# Designing a nanobody against an Fe/B12 periplasmic-binding domain-containing protein

The target is an Fe/B12 periplasmic-binding domain-containing protein from a Nitrospirota bacterium.

Target sequence: MAKLEQLRVPVFLMSPKTMEDIFGHINTVGRLVGHEKEGRLVVQGLRDRLAEVGRRLTRAKRIRVFYVVNTDPLISIGSASFIHQMVELAGGENIAGRMTMPYPKVSLEEVIRKDPEVIIFPIGTTEGIPEAEQNGWRKWTGLSAVAHNRLYQVQGVLVNRPGPRVVEGIEVLAHLLHPELFSSKESAR

Starting nanobody, numbered sequentially along the chain: QVQLQESGGGLVQAGGSLRLSCAASEHIFSNYAMGWFRQAPGKEREFVAAITLSSRSTYYADSVKGRFTISRDNAKRTQYLQMSSLKPEDTAVYYCAATPGLTGLPKPSEYYYWGQGTQVTVSS

Modelled complex:
């Protein structure tokens, strides 16, 4: 993984639509640079990690997720976005998932009606949402996410570009959504 | 195995200063906001300070505002709690903690990862 990432594979080679596309692209790059066997080992490692996430999420309730791409206009992720697939694989239910375009405008009324249990903000990107605007969501006290303080930040590099780090992104999202299944917590008492 | 490790605790005279450190695994440091809690004998663990994942915002319990400063050093994957003007009532075990939340979260149940704690004792 690290060696292939250091080669800075061009973005157009890493524009996959599914997890299998990502795996195929990794194998293709391995062949192109003379490291076919290493590429296959990387893919197998990624498959193993993804399977472990799925195993831990067996029988887990899906968590309703609102992913905020932008606040004015209010933009989320639809079913055509790769981030939607990551949220689903992490055990989330994307509240905008019935919208088929990748980055739909959504109304505040729809968000309130769907009542997300978690709100996620990407950070560390050039179009990141200012923290004051992230915290502004706390005024919607009727949302389950707000009532239970489940407003979370995620590093944009892990979720905005499908590529070799996609499984790490799914693992991070699974930990955010299902902390009891992935985290060791000490008793607060 | 150990994902958060505190250090820098010890005995200090009232009015003195102490800096606590929390070394974090790359996974935790890169993906979680960081904070500090403390627990005095016979009391519940209480919030002390937090810093957002972006490091743009810091939060403090009222009892420590103006005396304590939280910070992060990305190169060392370490967060710090600089404590000044220490009082005997600051005596406690101090815990480093990590959460995906936006921070300012006073409840320990909202933190996913915890260190083992470091003792701070402030003598009069």
């Amino acid at each position: 993984m690290a060696k292939l990432e250091q080669l800075r594979v061009p973005v157009f080679l890493m524009s996959p639509k599914t997890m299998e596309d990502i795996f195929g692209h990794i194998n293709t790059v391995g062949r192109l640079v003379g490291h076919e066997k290493e590429g296959r080992l990387v893919v197998q490692g990624l498959r193993d990690r993804l399977a472990e996430v799925g195993r831990r999420l067996t029988r887990a309730k899906r968590i309703r997720v609102f992913y905020v791409v932008n606040t004015d206009p209010l933009i989320s992720i639809g079913s055509a976005s790769f981030i939607h697939q990551m949220v689903e694989l992490a055990g989330g239910e994307n509240i905008a998932g019935r919208m088929t375009m990748p980055y739909p405008k959504v109304s505040l009324e729809e968000v309130i009606r769907k009542d997300p249990e978690v709100i996620i903000f990407p950070i560390g990107t050039t179009e990141g949402i200012p923290e004051a605007e992230q915290n502004g969501w706390r005024k919607w006290t009727g949302l389950s996410a707000v009532a239970h303080n489940r407003l979370y930040q995620v590093q944009g590099v892990l979720v905005n570009r499908p590529g070799p780090r996609v499984v790490e992104g799914i693992e991070v999202l699974a930990h955010l959504l299902h902390p009891e299944l992935f985290s060791s917590k000490e008793s607060a008492r | 195995q150990v994902q958060l490790q505190e250090s820098g605790g010890g005995l200090v005279q009232a009015g003195g200063s102490l800096r606590l450190s929390c070394a974090a695994s790359e996974h935790i440091f890169s993906n979680y906001a960081m904070g500090w809690f403390r627990q005095a004998p016979g009391k519940e663990r209480e919030f002390v300070a937090a810093i957002t994942l972006s490091s743009r915002s810091t939060y403090y319990a009222d009892s420590v505002k103006g005396r304590f400063t939280i910070s992060r050093d990305n190169a060392k994957r370490t967060q710090y709690l600089q404590m000044s003007s220490l009082k005997p009532e600051d005596t406690a075990v101090y815990y480093c903690a990590a959460t995906p939340g936006l921070t300012g979260l006073p409840k320990p149940s909202e933190y996913y990862y915890w260190g083992q704690g470091t003792q701070v004792t402030v003598s009069s």

Nothing here has been measured: all structures and effects on binding are a model's predictions.

## CDR3 and the target's Y152

Round 1 makes L102M+Y112F, and the result is a much better predicted binder. In the binder, L102 packs against target Q134, L151 and Q153 and shares a backbone hydrogen bond with L151, whereas M102 lies against target Y152. F112 keeps target P179 and S183 but loses the tyrosine's contact with K185 and its hydrogen bond to Y152.

Meanwhile, binder H27 and N31 gain hydrogen bonds to target E168, and binder Y32 meets target H175. The gain may reflect this wider resettling, and neither mutation can be credited alone. The double mutant becomes the baseline.

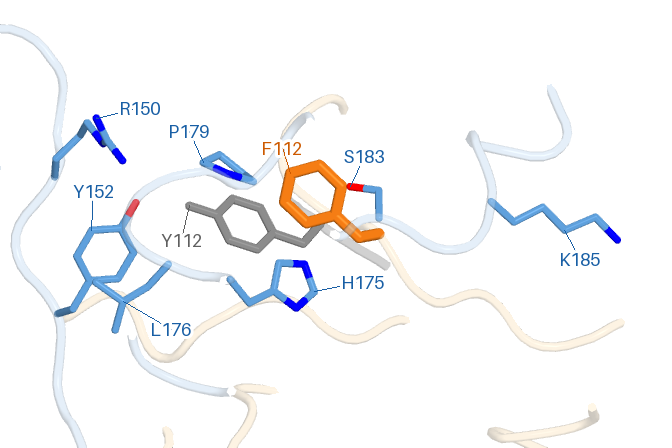
Y112F near target Y152, P179 and S183, with the old side chain in gray, the new one in orange and target residues in blue. Only one of the repeated predictions is pictured each time, with dashes for its possible hydrogen bonds; only those that persist from model to model count as bonds in the text.

## The loops around the target's Q153 and E131

In round 2, S30D+L53M gives a large predicted loss. In the baseline, the backbones of binder S30 and L53 hydrogen-bond to target Q155 and Q153 respectively, and the leucine packs on target I123 and Q153. The variant has no reliable pose, so the effects of the added charge and the more flexible side chain cannot be separated.

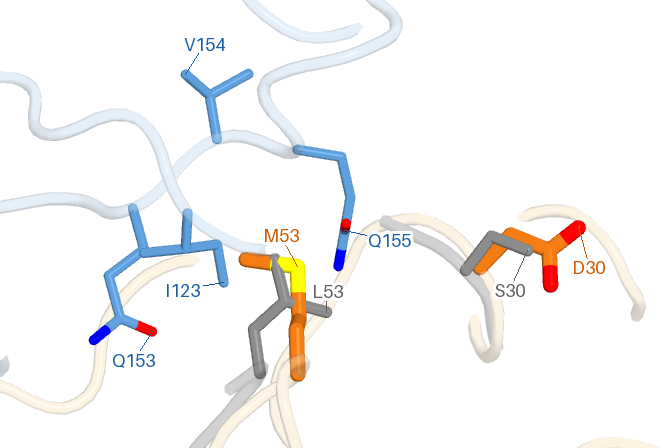
S30D and L53M beside target I123, Q153 and Q155.

Round 3 tests T52H alone, a far poorer predicted binder. Binder T52 hydrogen-bonds to target E131, and with histidine the model finds no convincing complex. Histidine can also donate a hydrogen bond, but its ring probably fits badly where a short hydroxyl side chain serves.

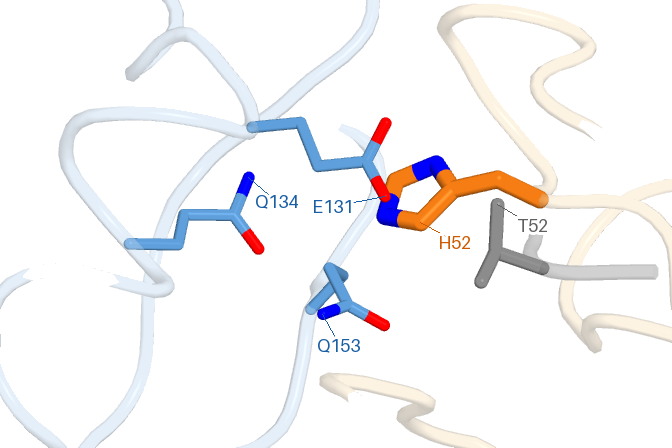
T52H with target E131, Q134 and Q153.

Y32W+G101D+Y113N, in round 4, also brings a large predicted loss. Binder Y32 and Y113 both rest on target H175, Y32 adding a hydrogen bond, while binder G101 pairs backbone to backbone with target Q153. The mutations enlarge one ring, remove the other and add a charged side chain at the backbone pairing. With no dependable pose, any of them could be responsible.

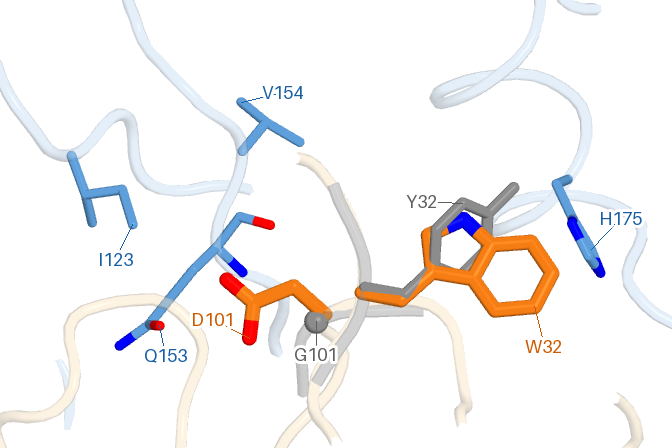
Y32W and G101D, laid onto the baseline pose, near target Q153 and H175.

Round 5 introduces S54I+R56S+S57D, and predicted binding falls steeply. Binder S54 and S57 hydrogen-bond to target E131, and binder R56 packs against it. The variant cannot be placed with confidence, plausibly because it removes two hydroxyls and a positive charge while bringing an acid close to the glutamate.

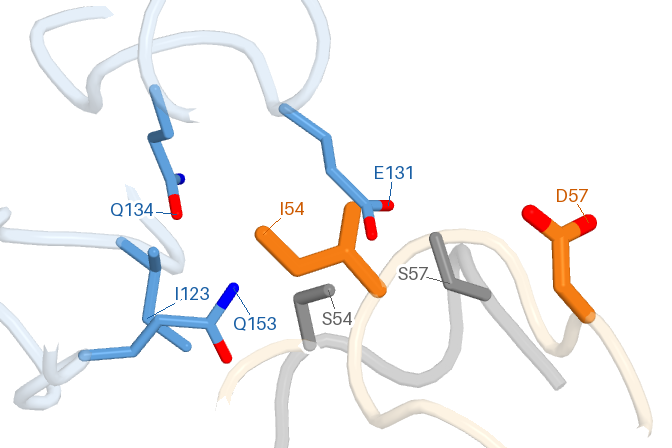
S54I and S57D near target I123, E131 and Q153.

## CDR1 at the target's Q155

With S30H, round 6 yields a better predicted binder. Binder H30 retains the serine's backbone hydrogen bond to target Q155 and also packs against that residue. The larger side chain seems to add contact without disturbing the main chain. S30H joins the baseline.

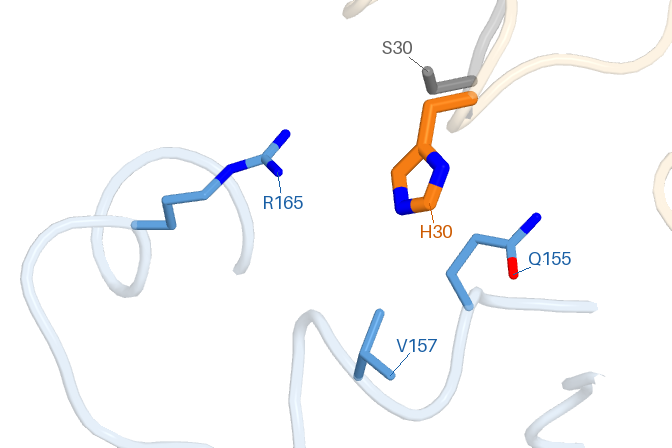
S30H beside target Q155, V157 and R165.

## CDR3 along the target's L151 to Q153

Round 7 combines M102L+T103I+F112Y for a predicted gain. Binder L102 touches target N149 and Y152, as the methionine does. In the baseline it is binder T103 that pairs with the backbone of target L151 and packs on F121, L151, Y152 and Q153. I103 keeps all this, adds target Q134, and hydrogen-bonds to target R138 through its backbone. Binder Y112 keeps target P179 but gives up H175 and S183, and binder S57 gains a backbone hydrogen bond to target E131.

Isoleucine is branched like threonine but more hydrophobic, which may suit this partly nonpolar patch, although its contribution is not isolated. All three mutations are carried forward, returning positions 102 and 112 to their starting residues.

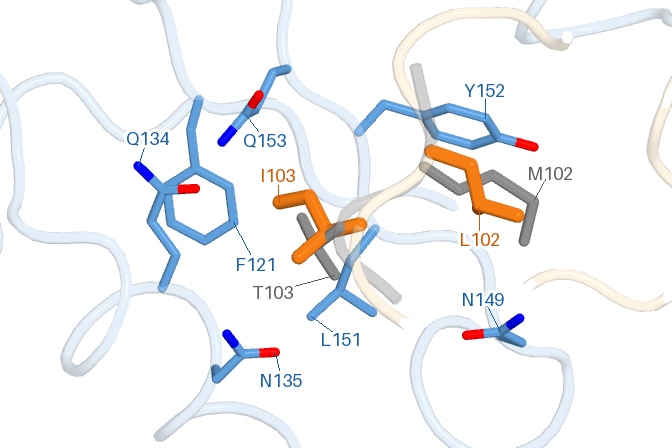
T103I and M102L among target F121, Q134, N149, L151 and Y152.

Round 8, P100T+G101E+Y113R, produces a much poorer predicted binder. Binder P100 packs on target H175 and L176, Y113 on target H175, and G101 pairs with the backbone of target Q153. No trustworthy pose remains. Replacing proline and glycine may reshape the loop, and the two new charges may also be hard to accommodate.

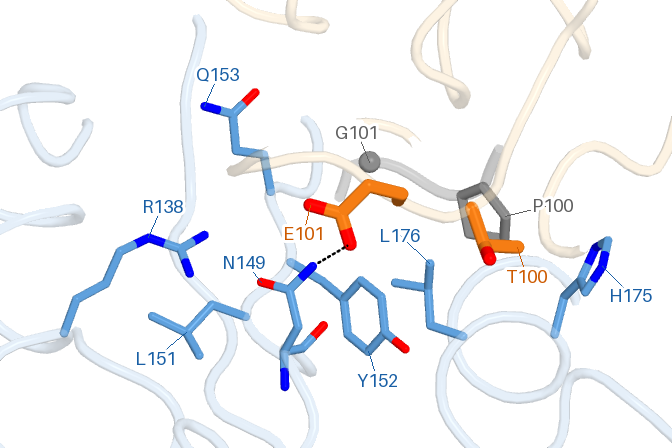
P100T and G101E near target Q153, H175 and L176.

## CDR2 and CDR3 around the target's I123

In round 9, T52L+S54W causes a large predicted loss. Both original binder residues hydrogen-bond to target E131, and S54 also contacts target I123 and Q153. The variant finds no secure placement, consistent with bulky hydrophobic groups crowding a site that favors small hydrogen-bond donors.

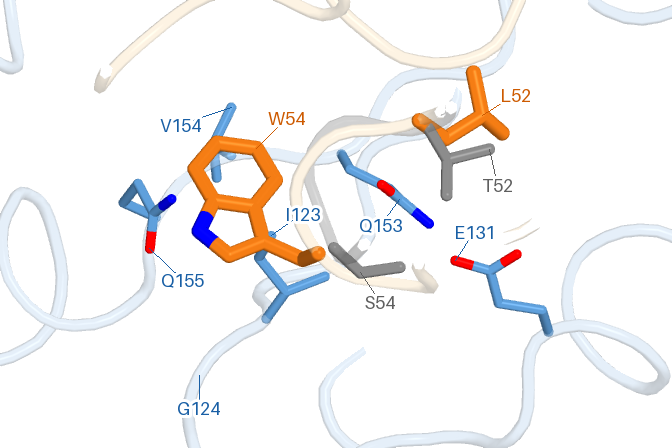
T52L and S54W, laid onto the baseline pose, near target I123, E131 and Q153.

L53T, the only mutation in round 10, makes a far poorer predicted binder. Binder L53 packs across target I123, Q153, V154 and Q155, with a backbone hydrogen bond to Q153. Threonine leaves the pose uncertain, and is probably too short and polar to cover this surface.

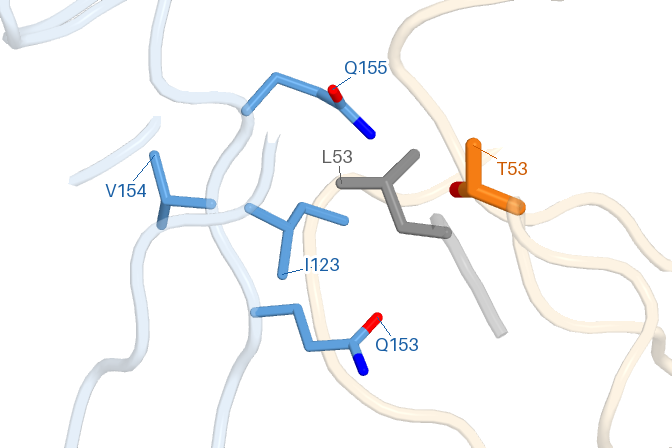
L53T facing target I123, Q153, V154 and Q155.

Round 11 tries L53N+S57L+Y59G, with a large predicted loss and no credible pose. Asparagine makes binder position 53 polar, and leucine removes the hydroxyl that binder S57 offers target E131. Binder Y59 only grazes target N135, so the first two mutations are likelier causes, though glycine could also loosen the fold.

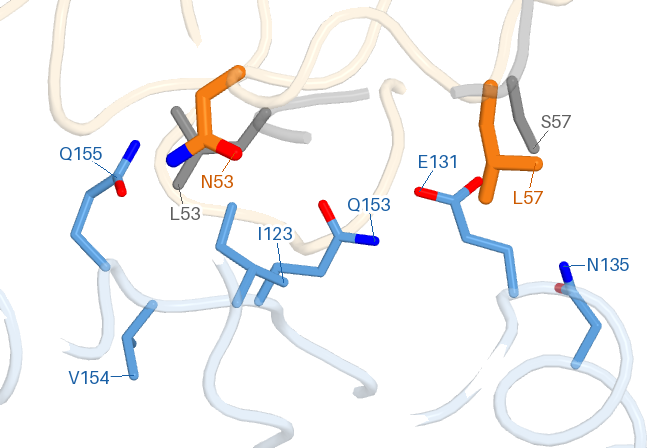
L53N and S57L, laid onto the baseline pose, near target I123, E131 and Q153.

S54P+I103E+Y113E, in round 12, is a much poorer predicted binder, and it docks differently. Binder P54 lies against target R138 instead of I123, E131 and Q153. Binder E103 holds no steady contact, in contrast to the isoleucine's extensive packing. Binder E113 trades ring packing on target H175 for hydrogen bonds to H175 and S184 and contact with S183. These new bonds apparently cannot make up for what is lost.

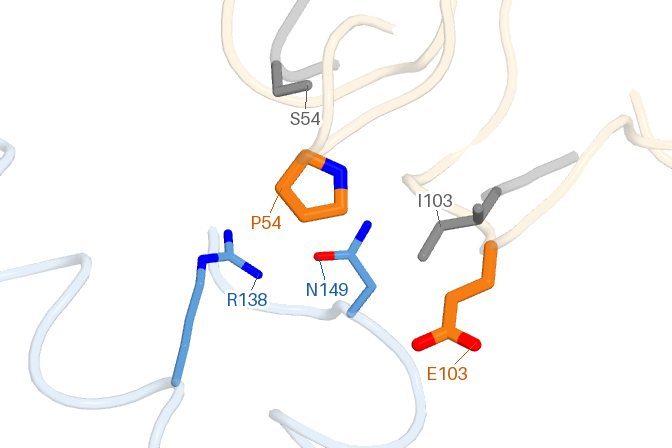
I103E and S54P near target R138 and N149, with the baseline binder laid onto the new pose.

Round 13 takes L53M on its own and shows a predicted loss, milder than with threonine. Binder M53 covers the same target residues as leucine (I123, Q153, V154 and Q155), but the backbone hydrogen bond to Q153 disappears. Hydrophobicity alone seems insufficient, and leucine's shape may help seat the main chain.

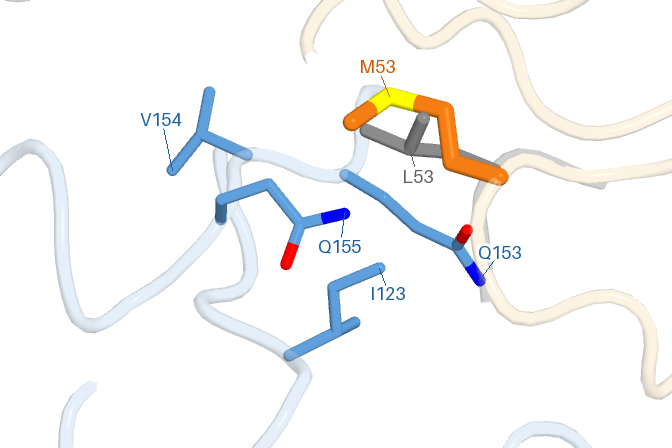
L53M against target I123, Q153, V154 and Q155.

## CDR3 near the target's N149 and P179

Round 14 makes G104D, and the predicted loss is large. Binder G104 just brushes target R138, and the aspartate only skims R138 and N149, forming no salt bridge. Elsewhere, binder L53 loses its hydrogen bond to target Q153, S54 its packing on target I123, and H27 its packing on target E168. The local contacts do not explain this; glycine may permit a loop shape on which the wider fit depends.

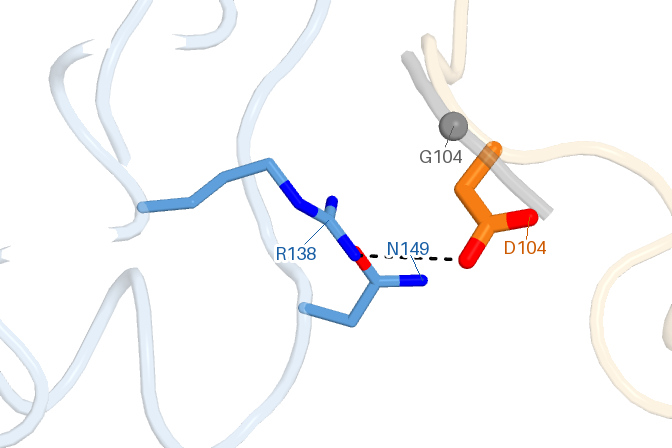
G104D beside target R138 and N149.

In round 15, P106Q+Y112S gives a far poorer predicted binder with no well-defined pose. Binder P106 hardly reaches target N149, but its ring may stiffen CDR3. Binder Y112 packs on target P179, a contact that serine would struggle to keep. Either change could account for the result.

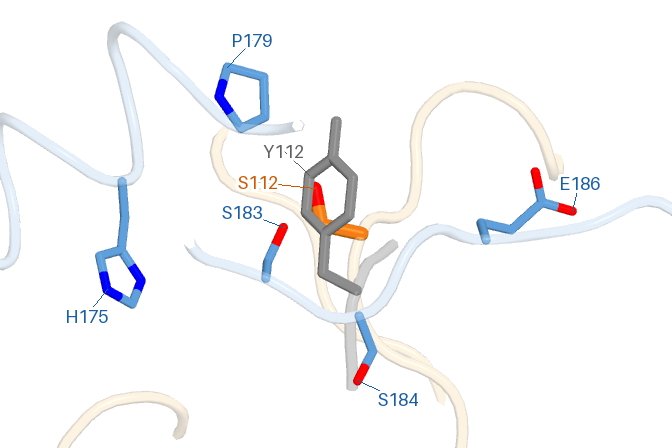
Y112S near target H175, P179 and S183.

## Contacts from the target's Q153 to V172

Round 16 applies L53F+Y59S+G101A, for a large predicted loss. Binder L53 and G101 both hydrogen-bond to target Q153 through their backbones, while Y59 is only lightly in touch with target N135. Added bulk at 53 or 101 might disrupt those bonds, but the model cannot settle on a pose that would show it.

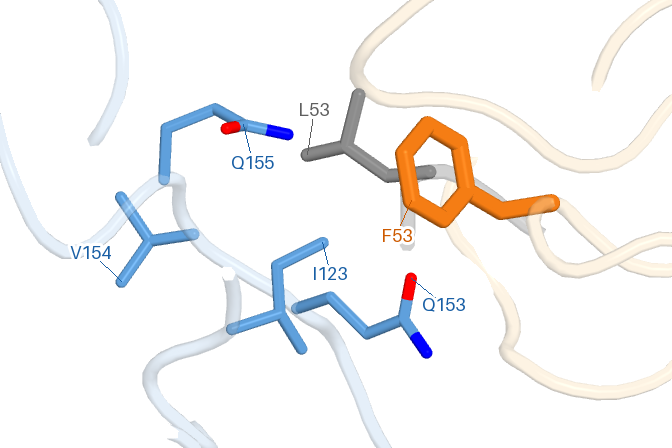
L53F beside target I123, Q153, V154 and Q155.

N31D, in round 17, is a much poorer predicted binder. Binder N31 hydrogen-bonds to target E168 and packs on V172, and the variant has no reliable pose. Aspartate is nearly the same size, so the likely cause is chemical: an amide donor becomes a negative charge facing a glutamate.

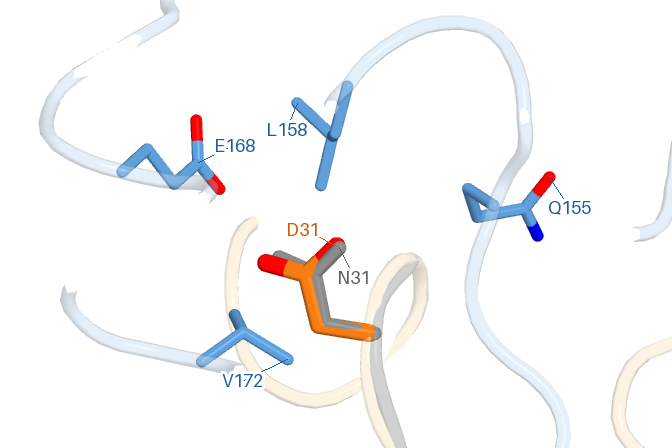
N31D, laid onto the baseline pose, near target E168 and V172.

## What the target favors

The best design is the baseline from round 7, which differs from the start by S30H+T103I. It is a much better predicted binder than the starting nanobody, and its interface is modelled with confidence.

Final sequence: QVQLQESGGGLVQAGGSLRLSCAASEHIFHNYAMGWFRQAPGKEREFVAAITLSSRSTYYADSVKGRFTISRDNAKRTQYLQMSSLKPEDTAVYYCAATPGLIGLPKPSEYYYWGQGTQVTVSS

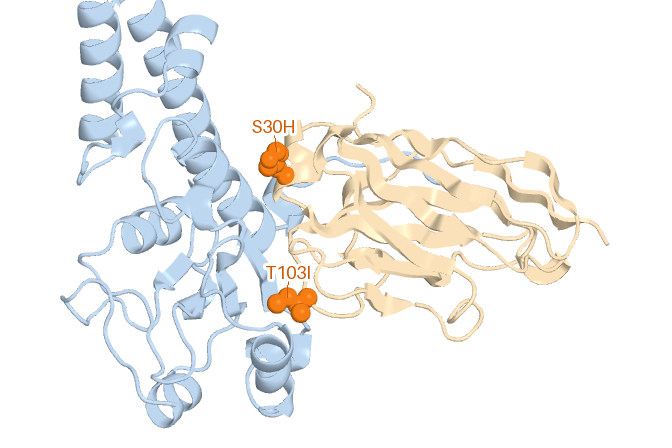
The final complex, with the target in pale blue, the binder in pale orange and side chains that differ from the start as orange spheres.

The predictions favor a binder whose backbone hydrogen-bonds to the target's strand at L151, Q153 and Q155. In the binder, leucine at 53 does better than threonine or methionine, and histidine at 30 adds packing on target Q155. Isoleucine at 103 appears well suited to the patch around target F121, L151 and Y152. Glycine is favored at 104 and probably at 101, though the latter is only changed in combination.

The target's acids favor hydrogen-bond donors: small hydroxyl side chains at binder 52, 54 and 57 for E131, and binder H27 and N31 for E168. Rings at binder 32, 100, 112 and 113 cover target H175, L176 and P179. Both tyrosine and phenylalanine at 112, and both leucine and methionine at 102, appear in designs with predicted gains.

The predictions argue against acids facing target E168 or E131, bulky replacements for the small CDR2 residues, polar residues at binder 53, and added negative charge at binder 101, 103 or 104. This advice is firmest at 31, 52, 53 and 104, where single mutations isolate the effect.